A tyrosine on a helix of the nickel insertion protein from Lactiplantibacillus plantarum offers a binder an aromatic landmark in an extended site of strands, loops and helices. This protein is our target, and we begin with an 85-residue minibinder.

Target sequence: KLTVLGNVNDKDLLTKLILQETTTIGVRYQTWQRTIMQRHFLTVATPYGNVQVKVATYQDIEKKMPEYADCAQRAQQFHIPFRMVYQAALVAVSKKY

Starting binder sequence: QSLAEMKRMALHAALEEYDEIDGGTVEKLEVEITDAAEVIRLIRRIIEATPKGVFIAIDDSYSEEDLLEIYATYYRLLAERRAAQ

A model of the two together, with the target as the first chain:
């Protein structure tokens, strides 16, 4: 089973792609509402290059999360564990608030 | 890389892009696909045709070798799109 989550505005495009690229003749769908945190990005410098950190908020919840894709890219580029880049970004963002 | 690690990398990258879009209304589409080659072609077409804001999930009905190829392809395509921005 393949599941696609997308914008409601992309429903017709996604449906067409599924029907064109597969042998199926039918696609099941549901429309959902979701709650999503407000967010903005900070760029921090680490020993392994710049990494974006997402700052997300909802009511009294706050998260500062280094972007996984940036950390994975830097880890691969420098041939080091992902966790080292991720932790370096966390340290860098804590120094700058 | 192991299947678990590749799956984690692909899904985290995809969710990061999906979580960046505005709006609370989403469409969930589901289809049964038995051929892994069709899955890979579909993932490529979806990533090519949509801006950020699409998340693709696959169940465990495929072989471990096919799942590894699917997740590796998914991650690679997402990484290539991010680098091109």
């Amino acid at each position: 089973k393949l599941t696609v989550l997308g914008n409601v505005n992309d429903k017709d495009l996604l449906t067409k792609l599924i029907l064109q690229e597969t042998t199926t003749i039918g696609v099941r769908y549901q429309t959902w509402q979701r709650t999503i945190m407000q967010r903005h990005f900070l760029t921090v410098a680490t020993p392994y290059g710049n990494v974006q950190v997402k700052v997300a908020t909802y009511q009294d919840i706050e998260k500062k999360m280094p972007e996984y894709a940036d950390c994975a890219q830097r880890a691969q580029q420098f041939h080091i564990p992902f966790r080292m880049v991720y932790q370096a970004a966390l340290v860098a963002v804590s120094k700058k608030y | 890389q192991s299947l678990a690690e590749m799956k984690r990398m692909a899904l985290h990258a995809a969710l990061e892009e999906y979580d960046e879009i505005d709006g609370g209304t989403v469409e969930k589409l589901e289809v049964e696909i038995t051929d892994a080659a069709e899955v890979i072609r579909l993932i490529r077409r979806i990533i090519e045709a949509t801006p950020k804001g699409v998340f693709i999930a696959i169940d465990d009905s495929y072989s471990e070798e096919d799942l590894l190829e699917i997740y590796a392809t998914y991650y690679r395509l997402l990484a290539e799109r991010r680098a091109a921005q």

Everything said here about binding, structures and outcomes alike, comes from computational prediction and not from measurement.

The tyrosine is target Y68, and the binder's first helix rests against it, with the third helix nearby. The binder's first strand runs between two target strands, making backbone hydrogen bonds to L2, V4 and G6 on one side and R28, Q30 and W32 on the other. Its second strand pairs with target T3 and L5, and its second helix covers the target's surface from L13 to T22.

Each design makes substitutions in the template, meaning the best binder so far, and is judged against it. The template stays unless a design improves on it.

We first substitute R82Q in the binder's third helix, and the change is predicted to be neutral. The arginine forms salt bridges with target E67 and D70 and leans on A69, whereas glutamine finds no lasting partner. These ion pairs seem dispensable, perhaps because water competes well for surface charges.

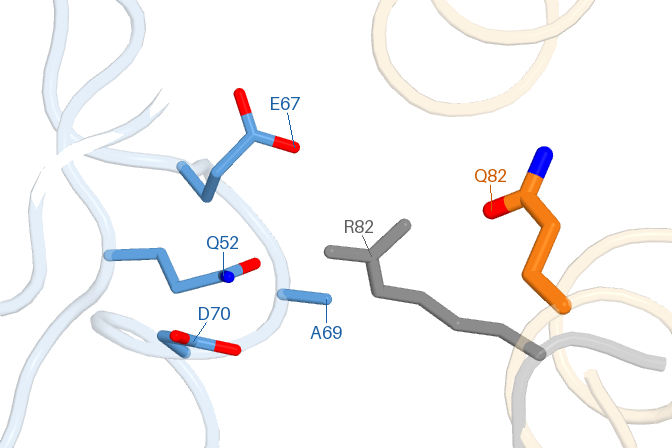
R82Q near target E67, A69 and D70, with the old side chain in gray, the new one in orange and target residues in blue. Here and below, any dashes link polar atoms that lie close in one sampled model; the discussion ignores those that don't recur across predictions.

The pair A49S and Y62F is predicted to be harmless. In the second helix, alanine rests on target L13, while serine only grazes L13 and L17. Loop residue 62 gives up a faint contact with target K1. Both positions look peripheral.

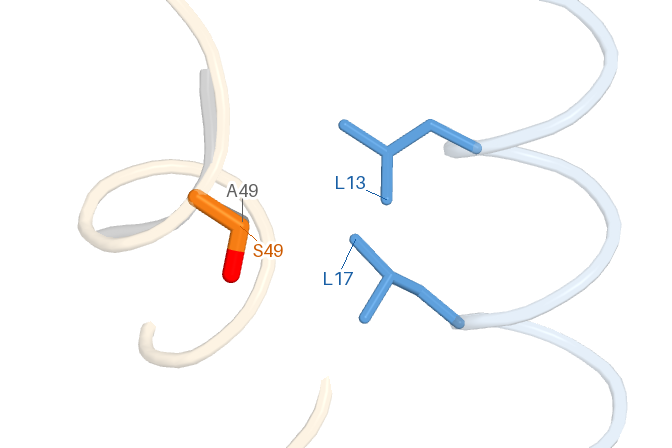
A49S with target L13 and L17.

With E27I, in the first strand, the modelled interaction gets stronger. Glutamate makes a salt bridge to target K11 and a hydrogen bond to T31. Isoleucine loses these, keeps the backbone bond to target G6, and nestles among G6, V8, K11 and Y29. This largely nonpolar setting probably suits a hydrocarbon better than a charge, and β-branched residues also favor strands. The template now includes I27.

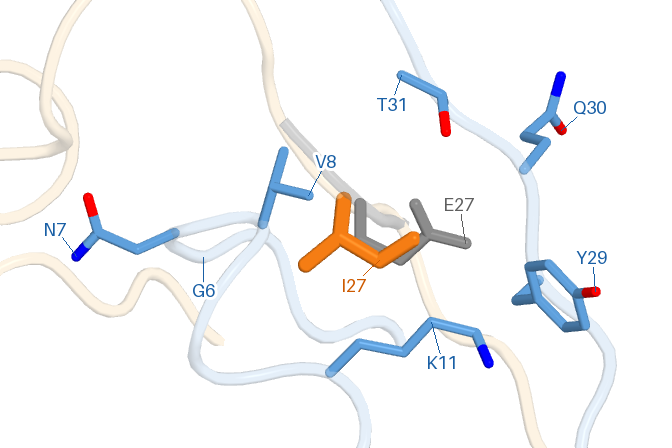
E27I among target G6, V8, K11 and Y29, with T31 nearby.

E30N and E32Y together have no appreciable predicted effect. Both glutamates, at the far end of that strand, pair with target R28, and E30 also pairs with K1. The replacements surrender these salt bridges but still touch K1, and N30 hydrogen-bonds to target T3 while preserving the backbone link to R28.

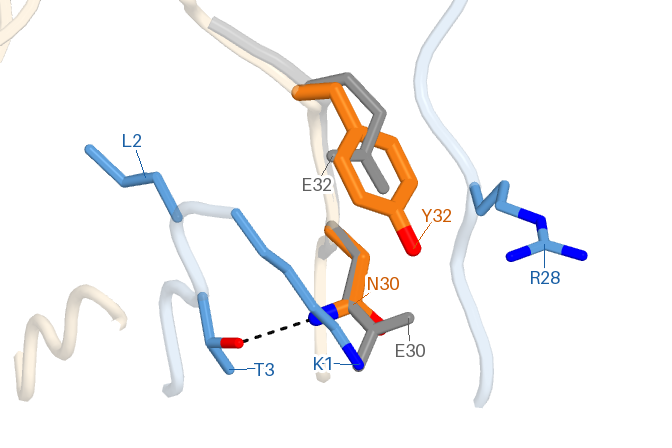
E30N and E32Y beside target K1, T3 and R28.

Back in the third helix, R82K with A83V is predicted to be neutral. Lysine retains the salt bridge to target E67 but not the one to D70, and valine, like alanine, merely brushes target Q73.

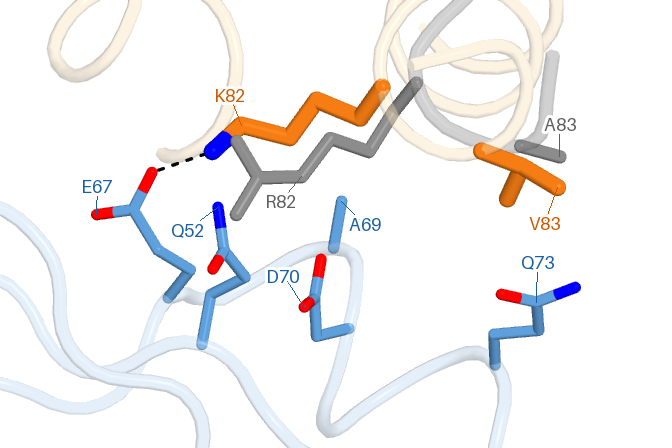
R82K and A83V facing target E67, A69, D70 and Q73.

For R41Q and I56H, the modelled interaction holds steady. In the second helix, glutamine forfeits the arginine's salt bridge and hydrogen bond to target E21. In the second strand, histidine lies against target L2 as isoleucine does. Binder R45 still pairs with target E21, which may cushion the loss.

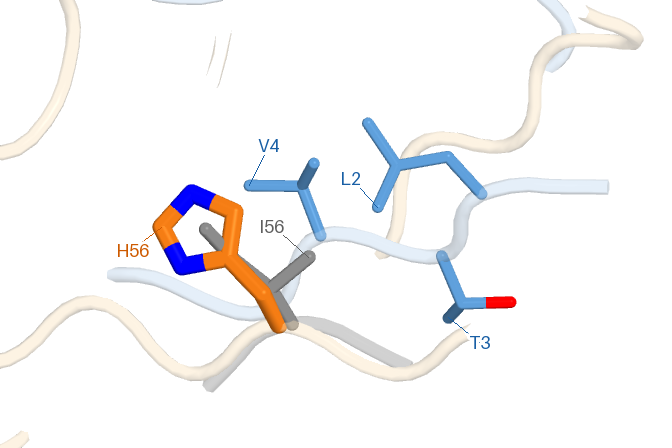
I56H beside target L2, T3 and V4.

The combination Y18K and I46K is predicted to be deleterious. Y18, in the first helix, lies across target L5 and R34, with a backbone hydrogen bond to the latter, and I46, in the second, meets target L14. The lysines lose these contacts and only skim L5 and L17. Replacing ring and hydrocarbon surfaces with flexible, charged chains is a plausible cause, though we cannot apportion the cost.

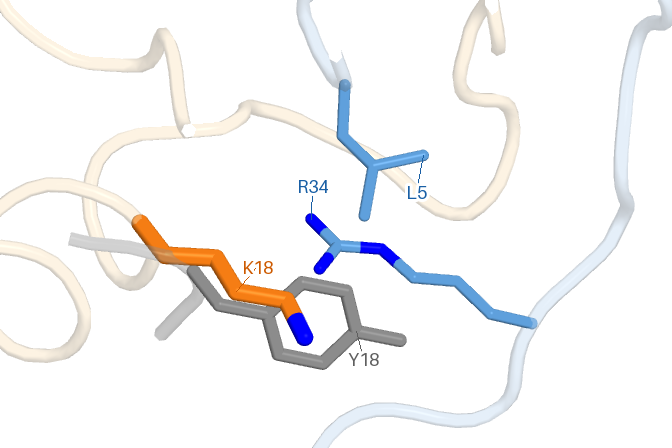
Y18K with target L5 and R34.

Next come A13V and F55Y, and the predicted effect is positive. Alanine 13, in the first helix, has no consistent target contact, but valine reaches target Y68 and A69. In the second strand, tyrosine reproduces phenylalanine's backbone and side-chain contacts with target L5. The added nonpolar contact makes valine the likelier contributor, although this design cannot separate the two. Both enter the template.

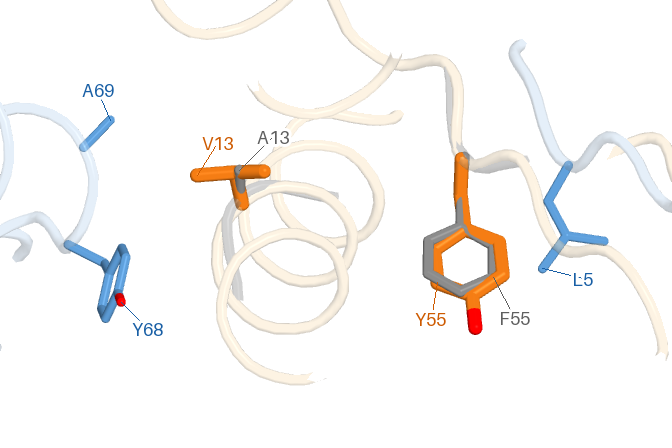
F55Y and A13V with target L5, Y68 and A69.

When V13A accompanies E20F, the modelled interaction gets much weaker. Alanine withdraws from target Y68 and A69, and binder E16 loses its hydrogen bond to the A69 backbone. At the end of the first helix, phenylalanine touches target F41 just as glutamate does. The contacts point toward position 13, but the bulky ring may share the blame.

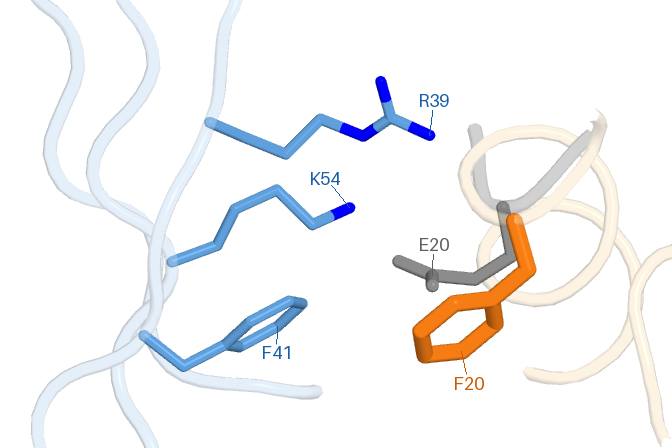
E20F near target R39, F41 and K54.

V13Q with E32I is predicted to be harmful. Glutamine still meets target Y68 but no longer A69, and isoleucine drops the salt bridge to target R28. Since that bridge is also lost with E32Y at no evident cost, we may infer that position 13 prefers a compact nonpolar group to a longer polar one.

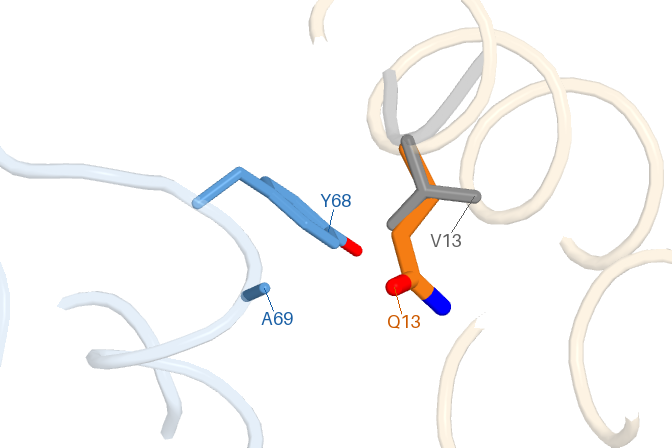
V13Q against target Y68 and A69.

The substitutions G24D and A79Q are predicted to be beneficial. Aspartate, in the loop before the first strand, keeps glycine's backbone bond to target R34. In the third helix, where alanine has no regular partner, glutamine lies along target A69 and Q73 and hydrogen-bonds to the backbone of the former and to the latter. The extra reach could explain the gain, though aspartate may also steady the loop. We carry both into the template.

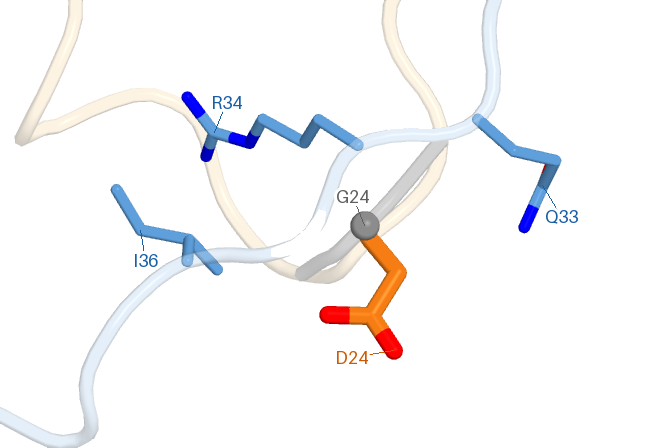
G24D alongside target Q33, R34 and I36.

For E16K with R45E, the predicted effect is strongly negative. Binder E16 sits close to the like-charged target E67, so reversing its charge might seem attractive. Yet it also lies against E67 and Y68 and hydrogen-bonds to the backbone of Y68 and A69. Lysine does none of this, and binder H12 and V13 lose hold of Y68 too. Meanwhile, R45E trades a salt bridge with target E21 for likely repulsion and leaves L17. Either change could be costly.

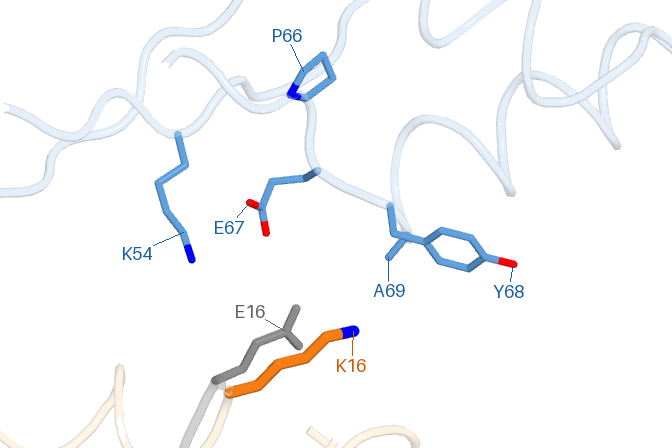
E16K near target K54, E67, Y68 and A69.

E20D plus E32S leaves the modelled interaction essentially unchanged. Aspartate exchanges contact with target F41 for salt bridges to R39 and K54, but lies near the negative E67, and binder D19 loses its own bridge to K54. Serine lets go of target R28. Gains and losses may simply cancel.

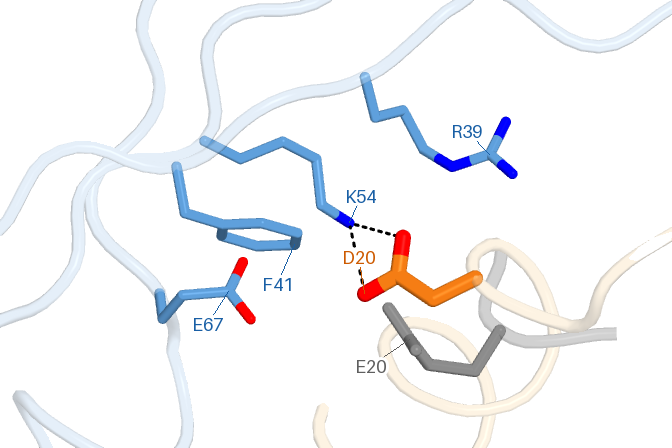
E20D among target R39, F41, K54 and E67.

V31A and Q79M are jointly predicted to be harmless. In the first strand, alanine loses valine's side-chain contacts with target L2, I18 and T24 but keeps the backbone pairing. Methionine replaces glutamine's hydrogen bonds with nonpolar contact along target A69, A72 and Q73. Position 79 may need reach more than polarity, unless the two substitutions offset each other.

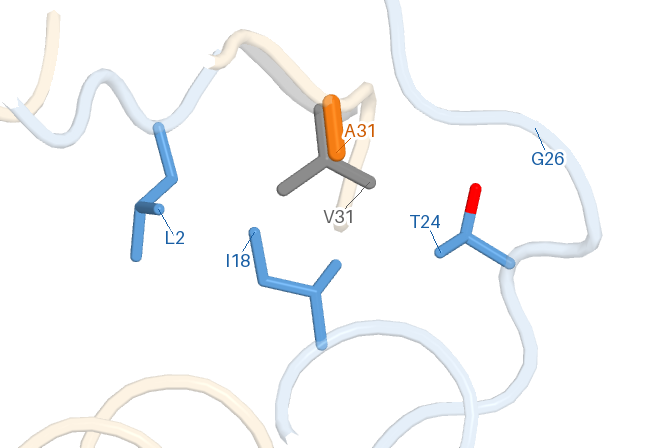
V31A with target L2, I18 and T24.

On its own, E32D is predicted to be neutral. The shorter acid maintains the salt bridge to target R28 and loses contact with K1, apparently at little cost.

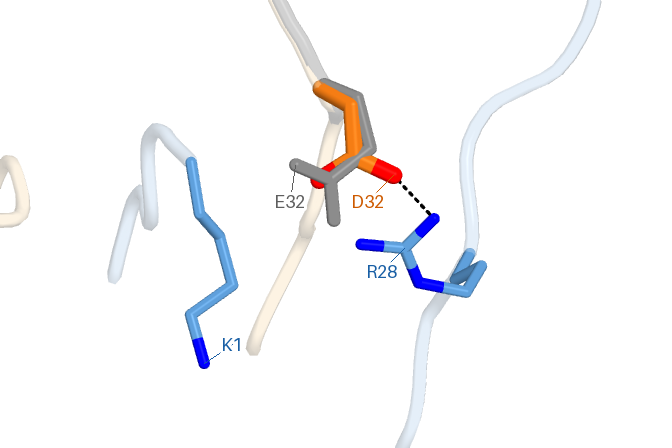
E32D next to target K1 and R28.

With D59H, just beyond the second strand, the modelled interaction stays about level. Histidine preserves the backbone pairing with target K1 and swaps a side-chain hydrogen bond to K1 for one to T3. The main chain probably matters most here.

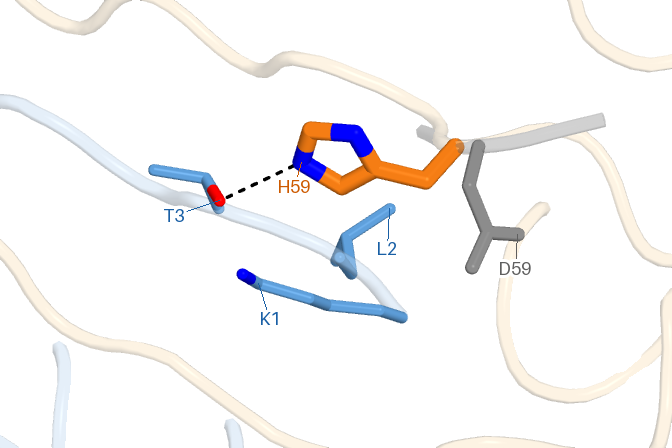
D59H beside target K1, L2 and T3.

In the second helix, E38T with R41K is predicted to be neutral. Threonine still touches target T22, though without glutamate's hydrogen bond to the T23 backbone, and lysine sustains the salt bridge to target E21. Much of the original chemistry survives.

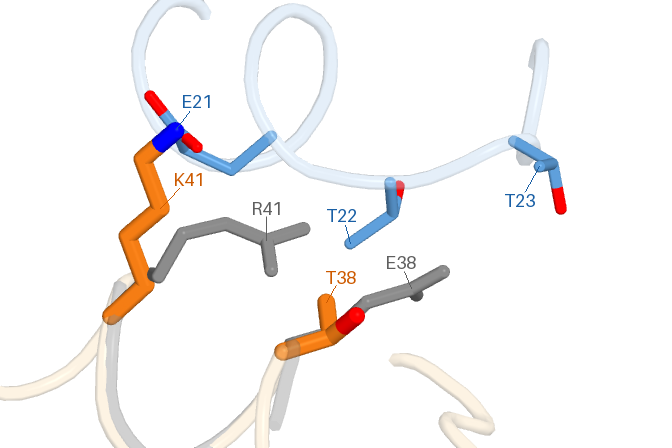
E38T and R41K along target E21, T22 and T23.

The single substitution E20L is predicted to be harmless. Leucine rests against target F41 as glutamate does, so position 20 seems not to need a charge, nor to profit from this more hydrophobic side chain.

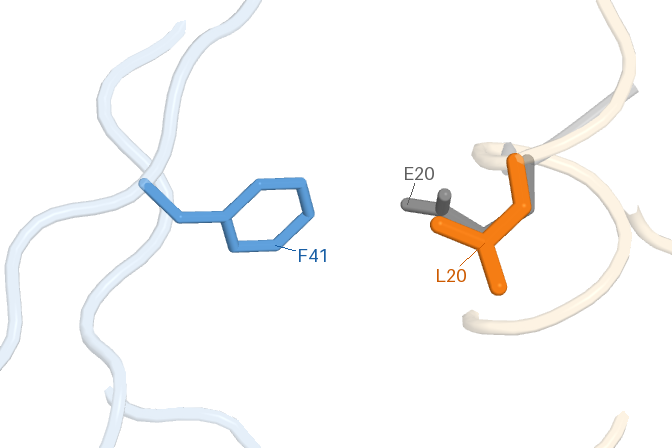
E20L against target F41.

E16V with E38N is predicted to be very deleterious. Valine cannot accept the hydrogen bonds from the target backbone at Y68 and A69, and it loses steady contact altogether. Binder V13 and E20 also part from their target partners. Asparagine gives up target T22 and T23. Because E38T is tolerated, and both designs that replace E16 fare badly, the loss of E16 is the likelier cause, although it is never changed alone.

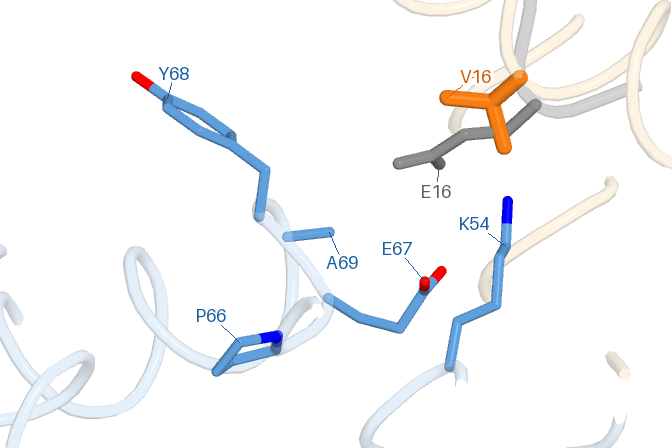
E16V near target K54, E67, Y68 and A69.

The best design overall is the template carrying A13V, G24D, E27I, F55Y and A79Q. Its modelled interaction is much stronger than that of the starting binder, and its interface is predicted with confidence.

Final binder sequence: QSLAEMKRMALHVALEEYDEIDGDTVIKLEVEITDAAEVIRLIRRIIEATPKGVYIAIDDSYSEEDLLEIYATYYRLLQERRAAQ

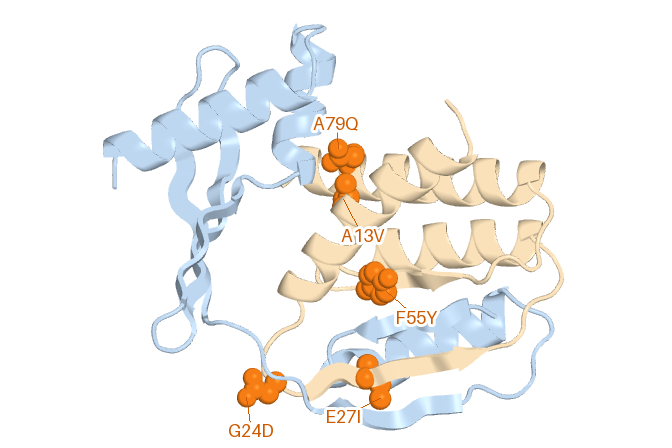
The final complex, with the target in pale blue, the binder in pale orange and the side chains that differ from the start as orange spheres.

What does this target want from a binder? The predictions favor a strand paired with the target's backbone on both sides, with a branched hydrophobic residue at binder position 27 beside target V8, K11 and Y29. That preference has the cleanest support, since it is tested alone. Around target Y68 and A69, they favor a compact nonpolar residue at binder position 13, a glutamate at 16 to accept backbone hydrogen bonds, and a long side chain such as glutamine or methionine at 79. They also favor keeping Y18 over target L5 and R34, I46 against target L14, and R45 opposite target E21, though all of these inferences rest on paired substitutions.

The salt bridges from binder positions 30, 32, 41 and 82 appear negotiable. What the predictions suggest avoiding is shrinking position 13 or making it polar, putting lysines in place of the hydrophobic contacts at 18 and 46, turning position 45 acidic, and removing E16 merely because a like charge lies nearby.